# Designing a minibinder for ribosomal protein uS15

The target is bacterial small ribosomal subunit protein uS15.

Target sequence: MSQTAQLIKPVQRHANDTGSPESQVAILTSRITQTSAHCEANPNDNHSRRGLIGMVNRRNKLLKYLKASSQERYEALIKKLGLRK

Starting binder: SQQDKDNFFEAFAALKGMAEMIKEAGAAEEDLRHIREQLAKIEALKAAGEYRAAPQLTIRTVHFIFSRVINPNNQ

Folding the sequences together gives this model.
């Protein structure tokens, strides 16, 4: 199967959403939430811990990239983080 | 033991970066104070060579942030 056919797959027409910094941050936030709960319950699971830290670092890098590229988009995304009060 | 140290340094750096962004996002002062206190405790554990306890507190702090400070289901 050629990579060209995979590039036009209809399920990935939201690829810009899943490929955009904003979409990737949202996906990583959900995965981090689930994985952090697991890691807290399993403190000696080093494999899961490394995965968690990798996701947090990737999320941090995407946010820094977005802030440097567009302060306006960065601020909009930060408001969507849904900080509790 | 070296693997534990490497995991800790990577985790602590990630947590510090995340804490700065949460502060920029305007998180409640109560939450920011809690996070700062955990970071200070983690640094103390690092300085004491507690490379098992420091990662545990780091993970708990990440969980606090993503379960109580940040709601991933909010729009």
């Amino acid at each position: 199967m050629s990579q060209t056919a995979q590039l036009i797959k209809p399920v990935q027409r939201h690829a810009n959403d899943t490929g955009s910094p904003e979409s990737q941050v949202a996906i990583l936030t959900s995965r981090i939430t689930q994985t952090s709960a697991h890691c807290e319950a399993n403190p000696n699971d080093n494999h899961s811990r490394r995965g968690l830290i990798g996701m947090v670092n990737r999320r941090n890098k995407l946010l820094k990239y977005l802030k440097a590229s567009s302060q306006e988009r960065y601020e909009a995304l930060i408001k969507k983080l849904g900080l509790r009060k | 033991s070296q693997q534990d140290k490497d995991n800790f340094f990577e985790a602590f750096a990630a947590l510090k970066g995340m804490a700065e962004m949460i502060k920029e996002a305007g998180a409640a002062e109560e939450d920011l104070r809690h996070i700062r206190e955990q970071l200070a405790k983690i640094e103390a554990l690092k300085a004491a060579g507690e490379y098992r306890a420091a990662p545990q507190l780091t993970i708990r702090t990440v969980h606090f942030i993503f379960s109580r400070v940040i709601n991933p289901n909010n729009q």

All structures and binding outcomes here are computed predictions, not assay measurements.

## 1. P72R

Is binding to the target diminished in the P72R variant? Prediction: yes, diminished.

Binder loop residue P72 rests against target T29 and T33, whereas arginine finds no lasting partner. Binder V69 also loses its backbone hydrogen bond to target R84, so proline's rigidity may help position this stretch. The starting design remains the parent, on which the next step builds.

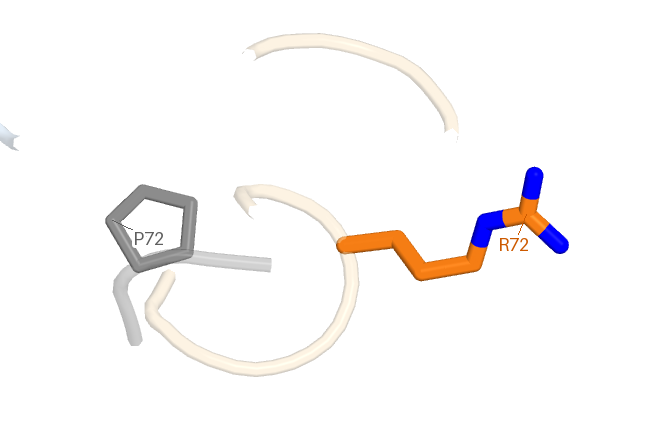
P72R, parent overlaid on the new pose, with the old side chain gray and the new orange; target residues, blue elsewhere, are too distant to draw. Only one of the repeated predictions is pictured each time, with dashes for its possible hydrogen bonds; the discussion ignores those that don't recur across predictions.

## 2. A11L

Would A11L bind more weakly than the parent, or more strongly? Prediction: more strongly, most likely.

Both residues at this helix 1 position pack against target I53, and binder N7 now joins in. Leucine probably covers that hydrophobic side chain more fully. A11L is carried forward.

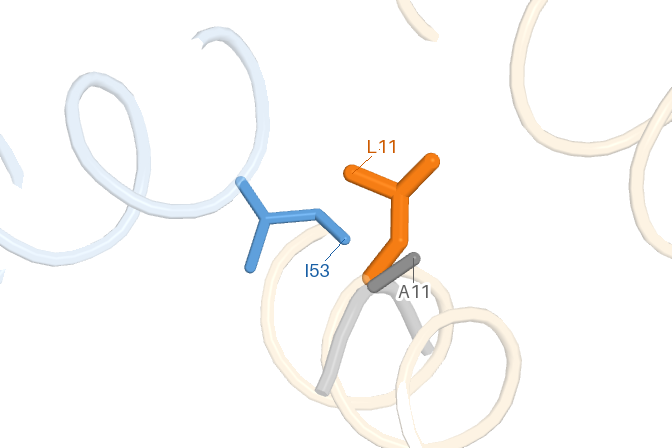
A11L beside target I53.

## 3. Q3F/V69L/N71S

Which word fits Q3F/V69L/N71S binding: stronger or weaker? Prediction: weaker.

Binder L69 keeps the backbone bond to target R84, and S71 adds one to target G82. In helix 1, F3 makes no stable contact. These contacts do not explain the decline.

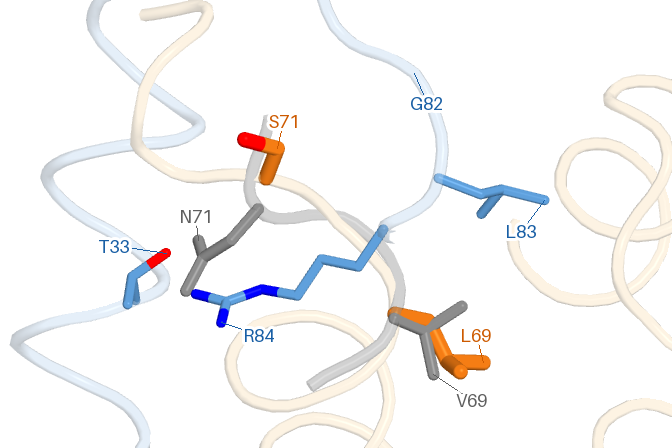
N71S and V69L with target T33, G82, L83 and R84.

## 4. L11E/V69F/I70H

Does L11E/V69F/I70H improve, impair or maintain binding? Prediction: likely maintains it.

The binder shifts. Its E11 still meets target I53 and forms a salt bridge with target R49. Binder F69 trades the bond to target R84 for packing on N60, while binder H70 reaches target R59, N60 and L63. Gains and losses may cancel, and the parent stays.

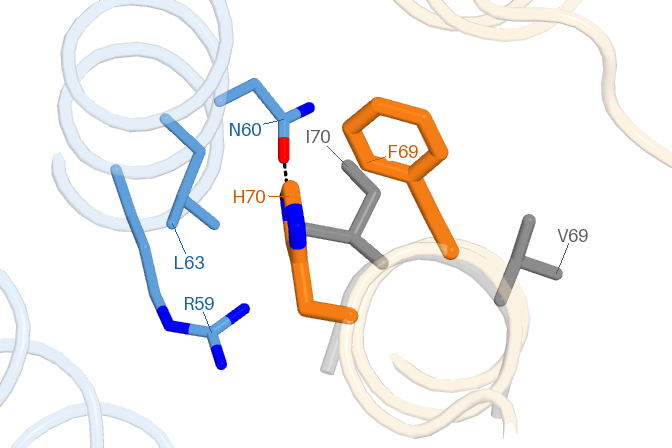
I70H and V69F with target R59, N60 and L63, parent overlaid on the new pose.

## 5. V62N/P72M/N73E

Is binding diminished in V62N/P72M/N73E? Prediction: yes, greatly.

The variant cannot be placed reliably. In the parent, helix 3 residue V62 grazes target I32 and S36, while loop positions 72 and 73 have no lasting partners. Polar asparagine may suit that partly hydrophobic site poorly, but its effect is not isolated.

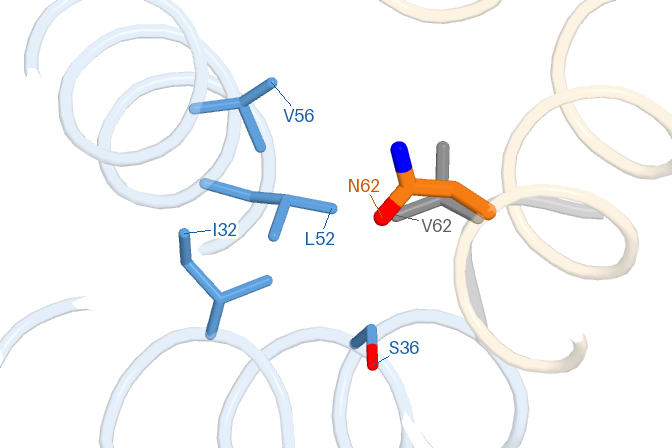
V62N laid onto the parent's pose, near target I32, S36, L52 and V56.

## 6. A27Q/D31E/H63L

Would A27Q/D31E/H63L bind more weakly or more strongly? Prediction: far more weakly, most likely.

No convincing complex emerges. The parent's H63, in helix 3, hydrogen-bonds to target S36 and the A37 backbone, which a leucine side chain cannot do. That is a plausible cause, though the other substitutions may contribute.

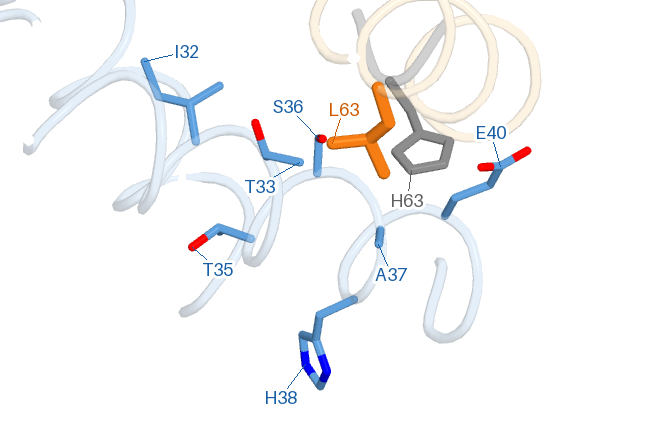
H63L laid onto the parent's pose, near target T33, S36, A37 and E40.

## 7. V69D

Stronger or weaker: which describes V69D binding? Prediction: much weaker.

At the end of binder helix 3, the backbone bond to target R84 disappears. The pose shifts, and binder A25 loses its packing on target L83. Aspartate's charge is probably unwelcome beside the target's hydrophobic L81 and L83.

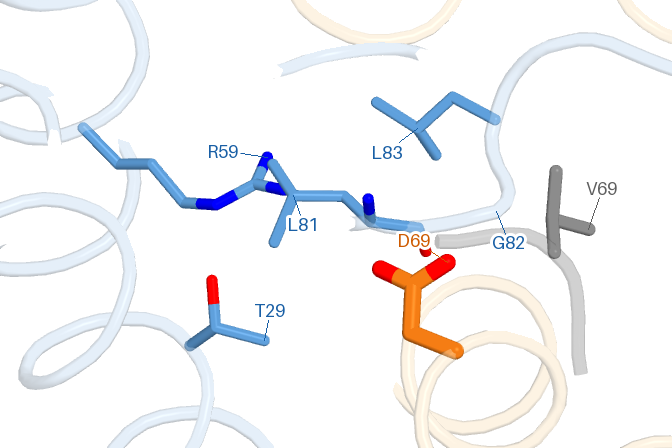
V69D with target R59, L81, G82 and L83, parent overlaid on the new pose.

## 8. E10F/D31M/R68F

Does E10F/D31M/R68F improve, impair or maintain binding? Prediction: likely impairs it severely.

In the parent, E10 skims target I53 and N57, while D31 and R68 brush target R84. Making all three charged residues hydrophobic leaves no dependable binding arrangement, and no single culprit can be identified.

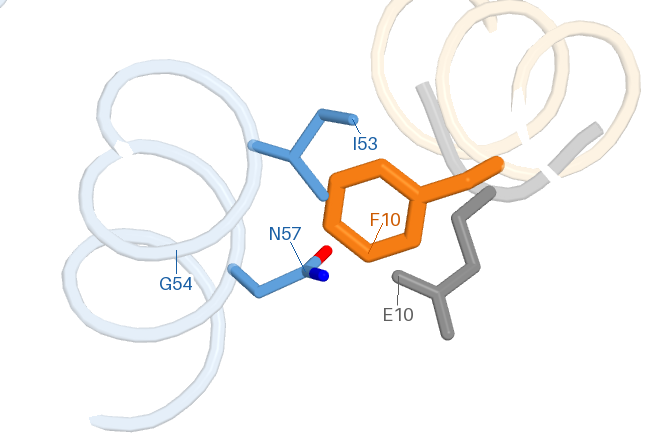
E10F laid onto the parent's pose, near target I53, G54 and N57.

## 9. L11S

Is binding diminished in L11S? Prediction: yes, diminished.

Small, polar serine hardly reaches target I53, and binder N7 loses its packing there too. The salt bridge from binder R60 to target E40 also goes. Together with alanine, leucine and glutamate, this suggests position 11 needs enough length to cover target I53.

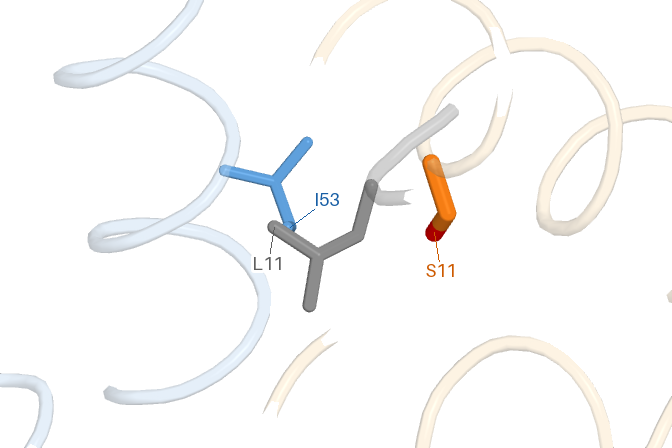
L11S beside target I53.

## 10. A14K/D31T/N73A

Would A14K/D31T/N73A bind more weakly or more strongly? Prediction: far more weakly, most likely.

The parent's A14 sits close enough for its backbone to hydrogen-bond to target N60. Lysine may crowd this part of helix 1, but the variant's placement is uncertain and two other residues change with it.

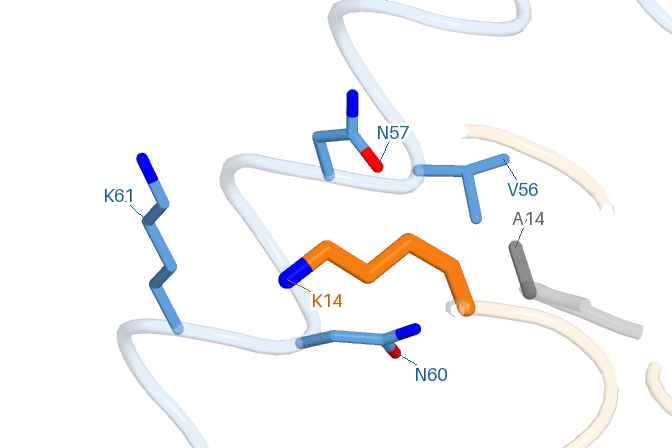
A14K with target V56, N57, N60 and K61.

## 11. N74Y

Which word fits N74Y binding: stronger or weaker? Prediction: neither; about equal.

In the binder's tail, N74 only grazes target K80, whereas tyrosine lies against target A26, L77, K80 and L81. The cost of ordering a flexible tail may offset the added packing. The substitution is not kept.

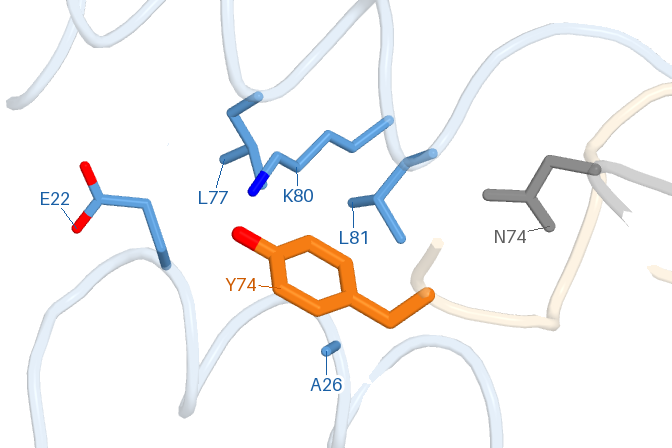
N74Y with target A26, L77, K80 and L81, parent overlaid on the new pose.

## 12. N7D/M21E/R68E

Does N7D/M21E/R68E improve, impair or maintain binding? Prediction: likely maintains it.

Binder D7 and D4 gain salt bridges to target R50 and R49, respectively. Binder E21 still packs against target L63, while E68 has no regular partner. The extra charge pairing brings no net benefit, perhaps because water competes for exposed charges, and the parent stands.

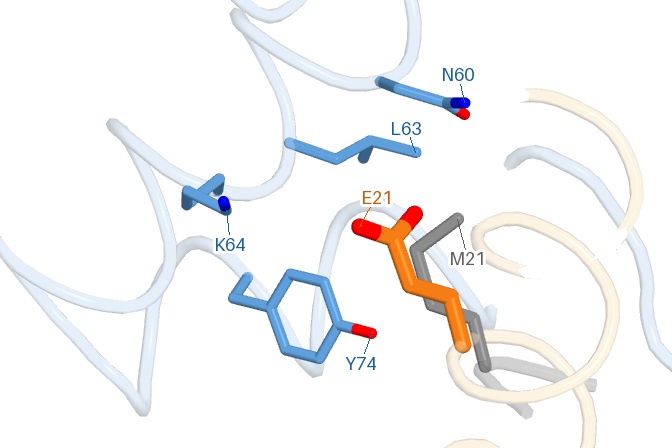
M21E with target N60, L63, K64 and Y74.

## 13. A25M

Is binding diminished in A25M? Prediction: yes, diminished.

Alanine at the end of binder helix 1 touches target L83, and methionine reaches target I78 as well. The added contact does not explain the loss, though the bulk may be hard to accommodate.

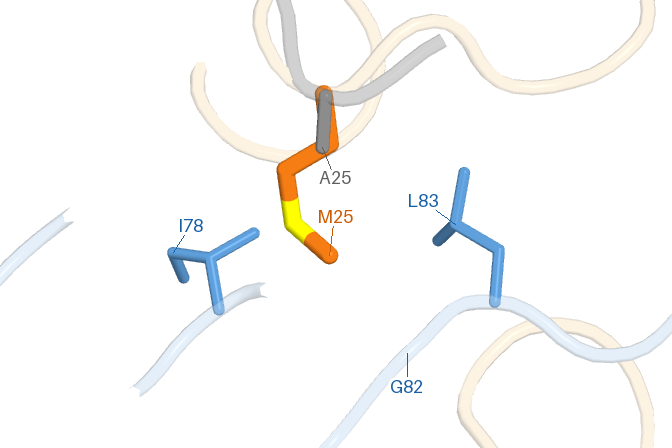
A25M with target I78, G82 and L83.

## 14. R68T

Would R68T bind more weakly or more strongly? Prediction: far more strongly, most likely.

Either residue at this helix 3 position only brushes target R84. Elsewhere, binder L11 gains target L52, binder M21 gains target K64, and binder A27 replaces A25 against target L83. Less repulsion from target R84 may help, although the combinations in steps 8 and 12 removed the same positive charge without benefit. R68T joins the parent.

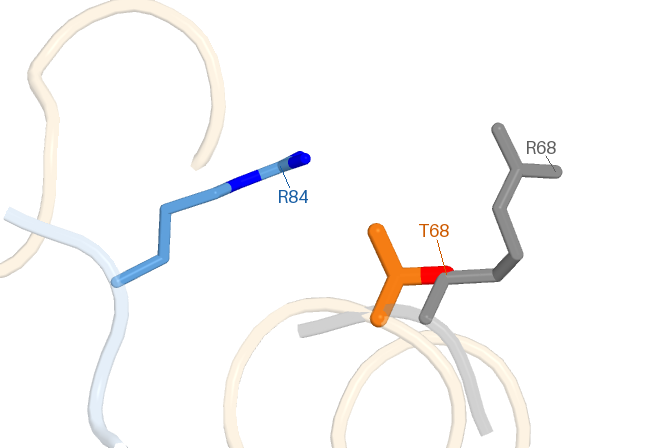
R68T beside target R84.

## 15. I70A

Stronger or weaker: which describes I70A binding? Prediction: neither; about equal.

This binder loop position swaps packing on target L81 for L83, suggesting that a large side chain is dispensable here. The parent keeps I70.

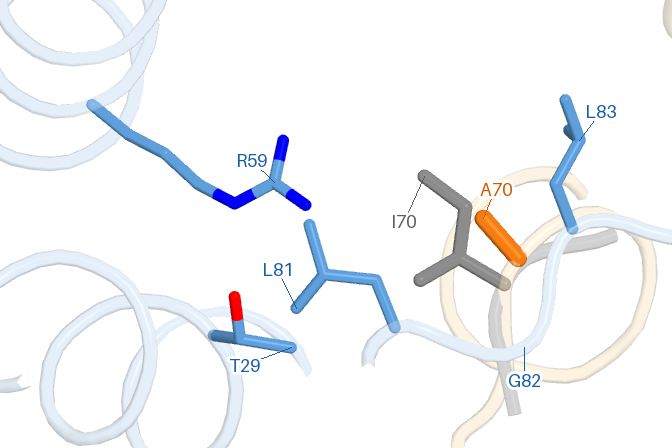
I70A with target T29, R59, L81, G82 and L83.

## 16. M18V/M21L/P55L

Does M18V/M21L/P55L improve, impair or maintain binding? Prediction: likely improves it.

In binder helix 1, V18 draws back from target V56, while L21 retains target N60 and L63. In helix 3, L55 packs against target R49, which proline only grazed, and binder D4 gains a salt bridge to that arginine. Replacing proline may also steady the helix, but the credit cannot be divided. All three are carried forward.

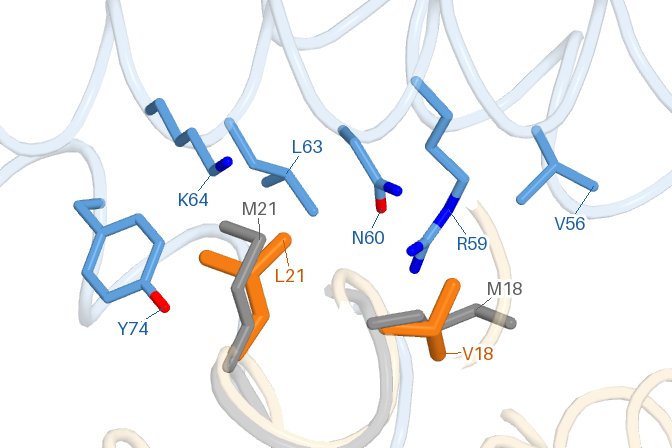
M21L and M18V with target V56, N60, L63 and K64.

## 17. A25L/F66Y/V69M

Is binding diminished in A25L/F66Y/V69M? Prediction: yes, diminished.

Binder L25 packs against target Y74, I78 and L83, binder Y66 adds a hydrogen bond to target R59, and binder M69 keeps the backbone bond to target R84. However, binder L21 loses target N60 and L63, and binder L11 loses target L52. Bulk at position 25 may be nudging helix 1 away.

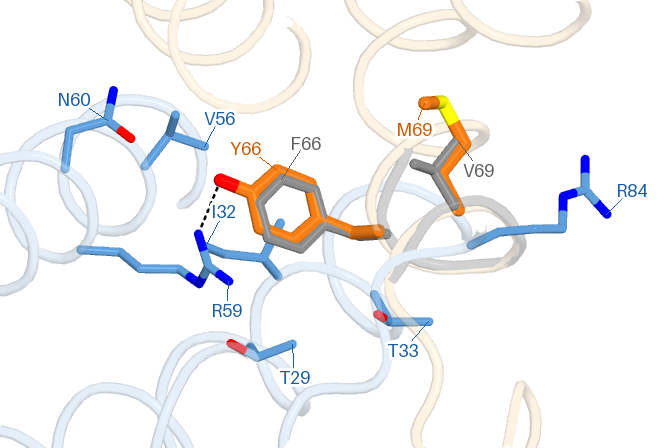
F66Y and V69M with target T29, I32, T33, R59 and R84.

## 18. A25R/H63Y/N74E

Would A25R/H63Y/N74E bind more weakly or more strongly? Prediction: more weakly, most likely.

Binder R25 reaches target I78, but binder Y63 lacks histidine's hydrogen bonds to target T33 and S36. In the tail, E74 gives up target G82 and R84. Lost hydrogen bonds and a larger residue at 25 could both contribute.

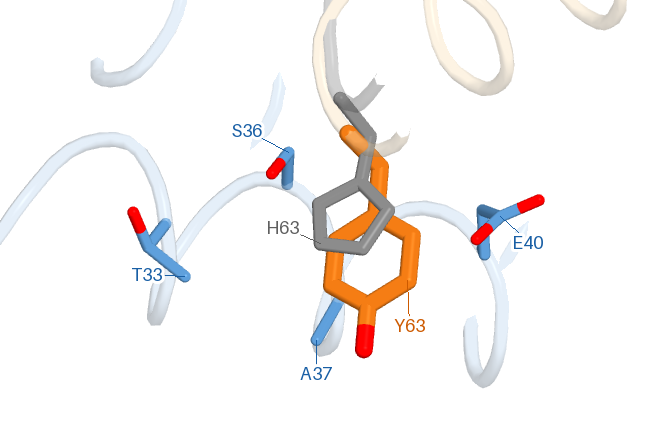
H63Y with target T33, S36, A37 and E40.

## What uS15 wants from a binder

The best design is A11L/M18V/M21L/P55L/R68T, predicted to bind far more strongly than the start.

Final sequence: SQQDKDNFFELFAALKGVAELIKEAGAAEEDLRHIREQLAKIEALKAAGEYRAALQLTIRTVHFIFSTVINPNNQ

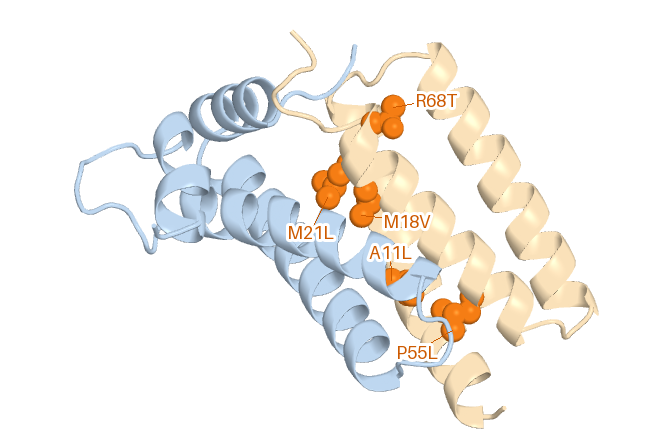
The final complex, with the target pale blue, the binder pale orange and side chains changed from the start as orange spheres.

The predictions favor hydrophobic packing from two binder helices. Helix 1 places L11 on target L52 and I53, a small A14 on target V56, and L21 on target L63. Helix 3 sets L55 and I59 against target R49 and aromatic F66 against target T29, I32 and R59, while its H63 hydrogen-bonds to target T33 and S36.

Around this core, the binder's acidic D4, E10, E24 and D31 pair with target R49, R50, K67 and R84, respectively. The backbones of binder A28, V69 and N71 hold the target's C-terminal loop, and small, neutral threonine is favored nearby at binder position 68.

In the binder, the predictions argue against short side chains at 11, bulk at 25, aspartate at 69 and arginine at 72. They also disfavor replacing A14, V62 or H63, though that evidence comes only from combined substitutions.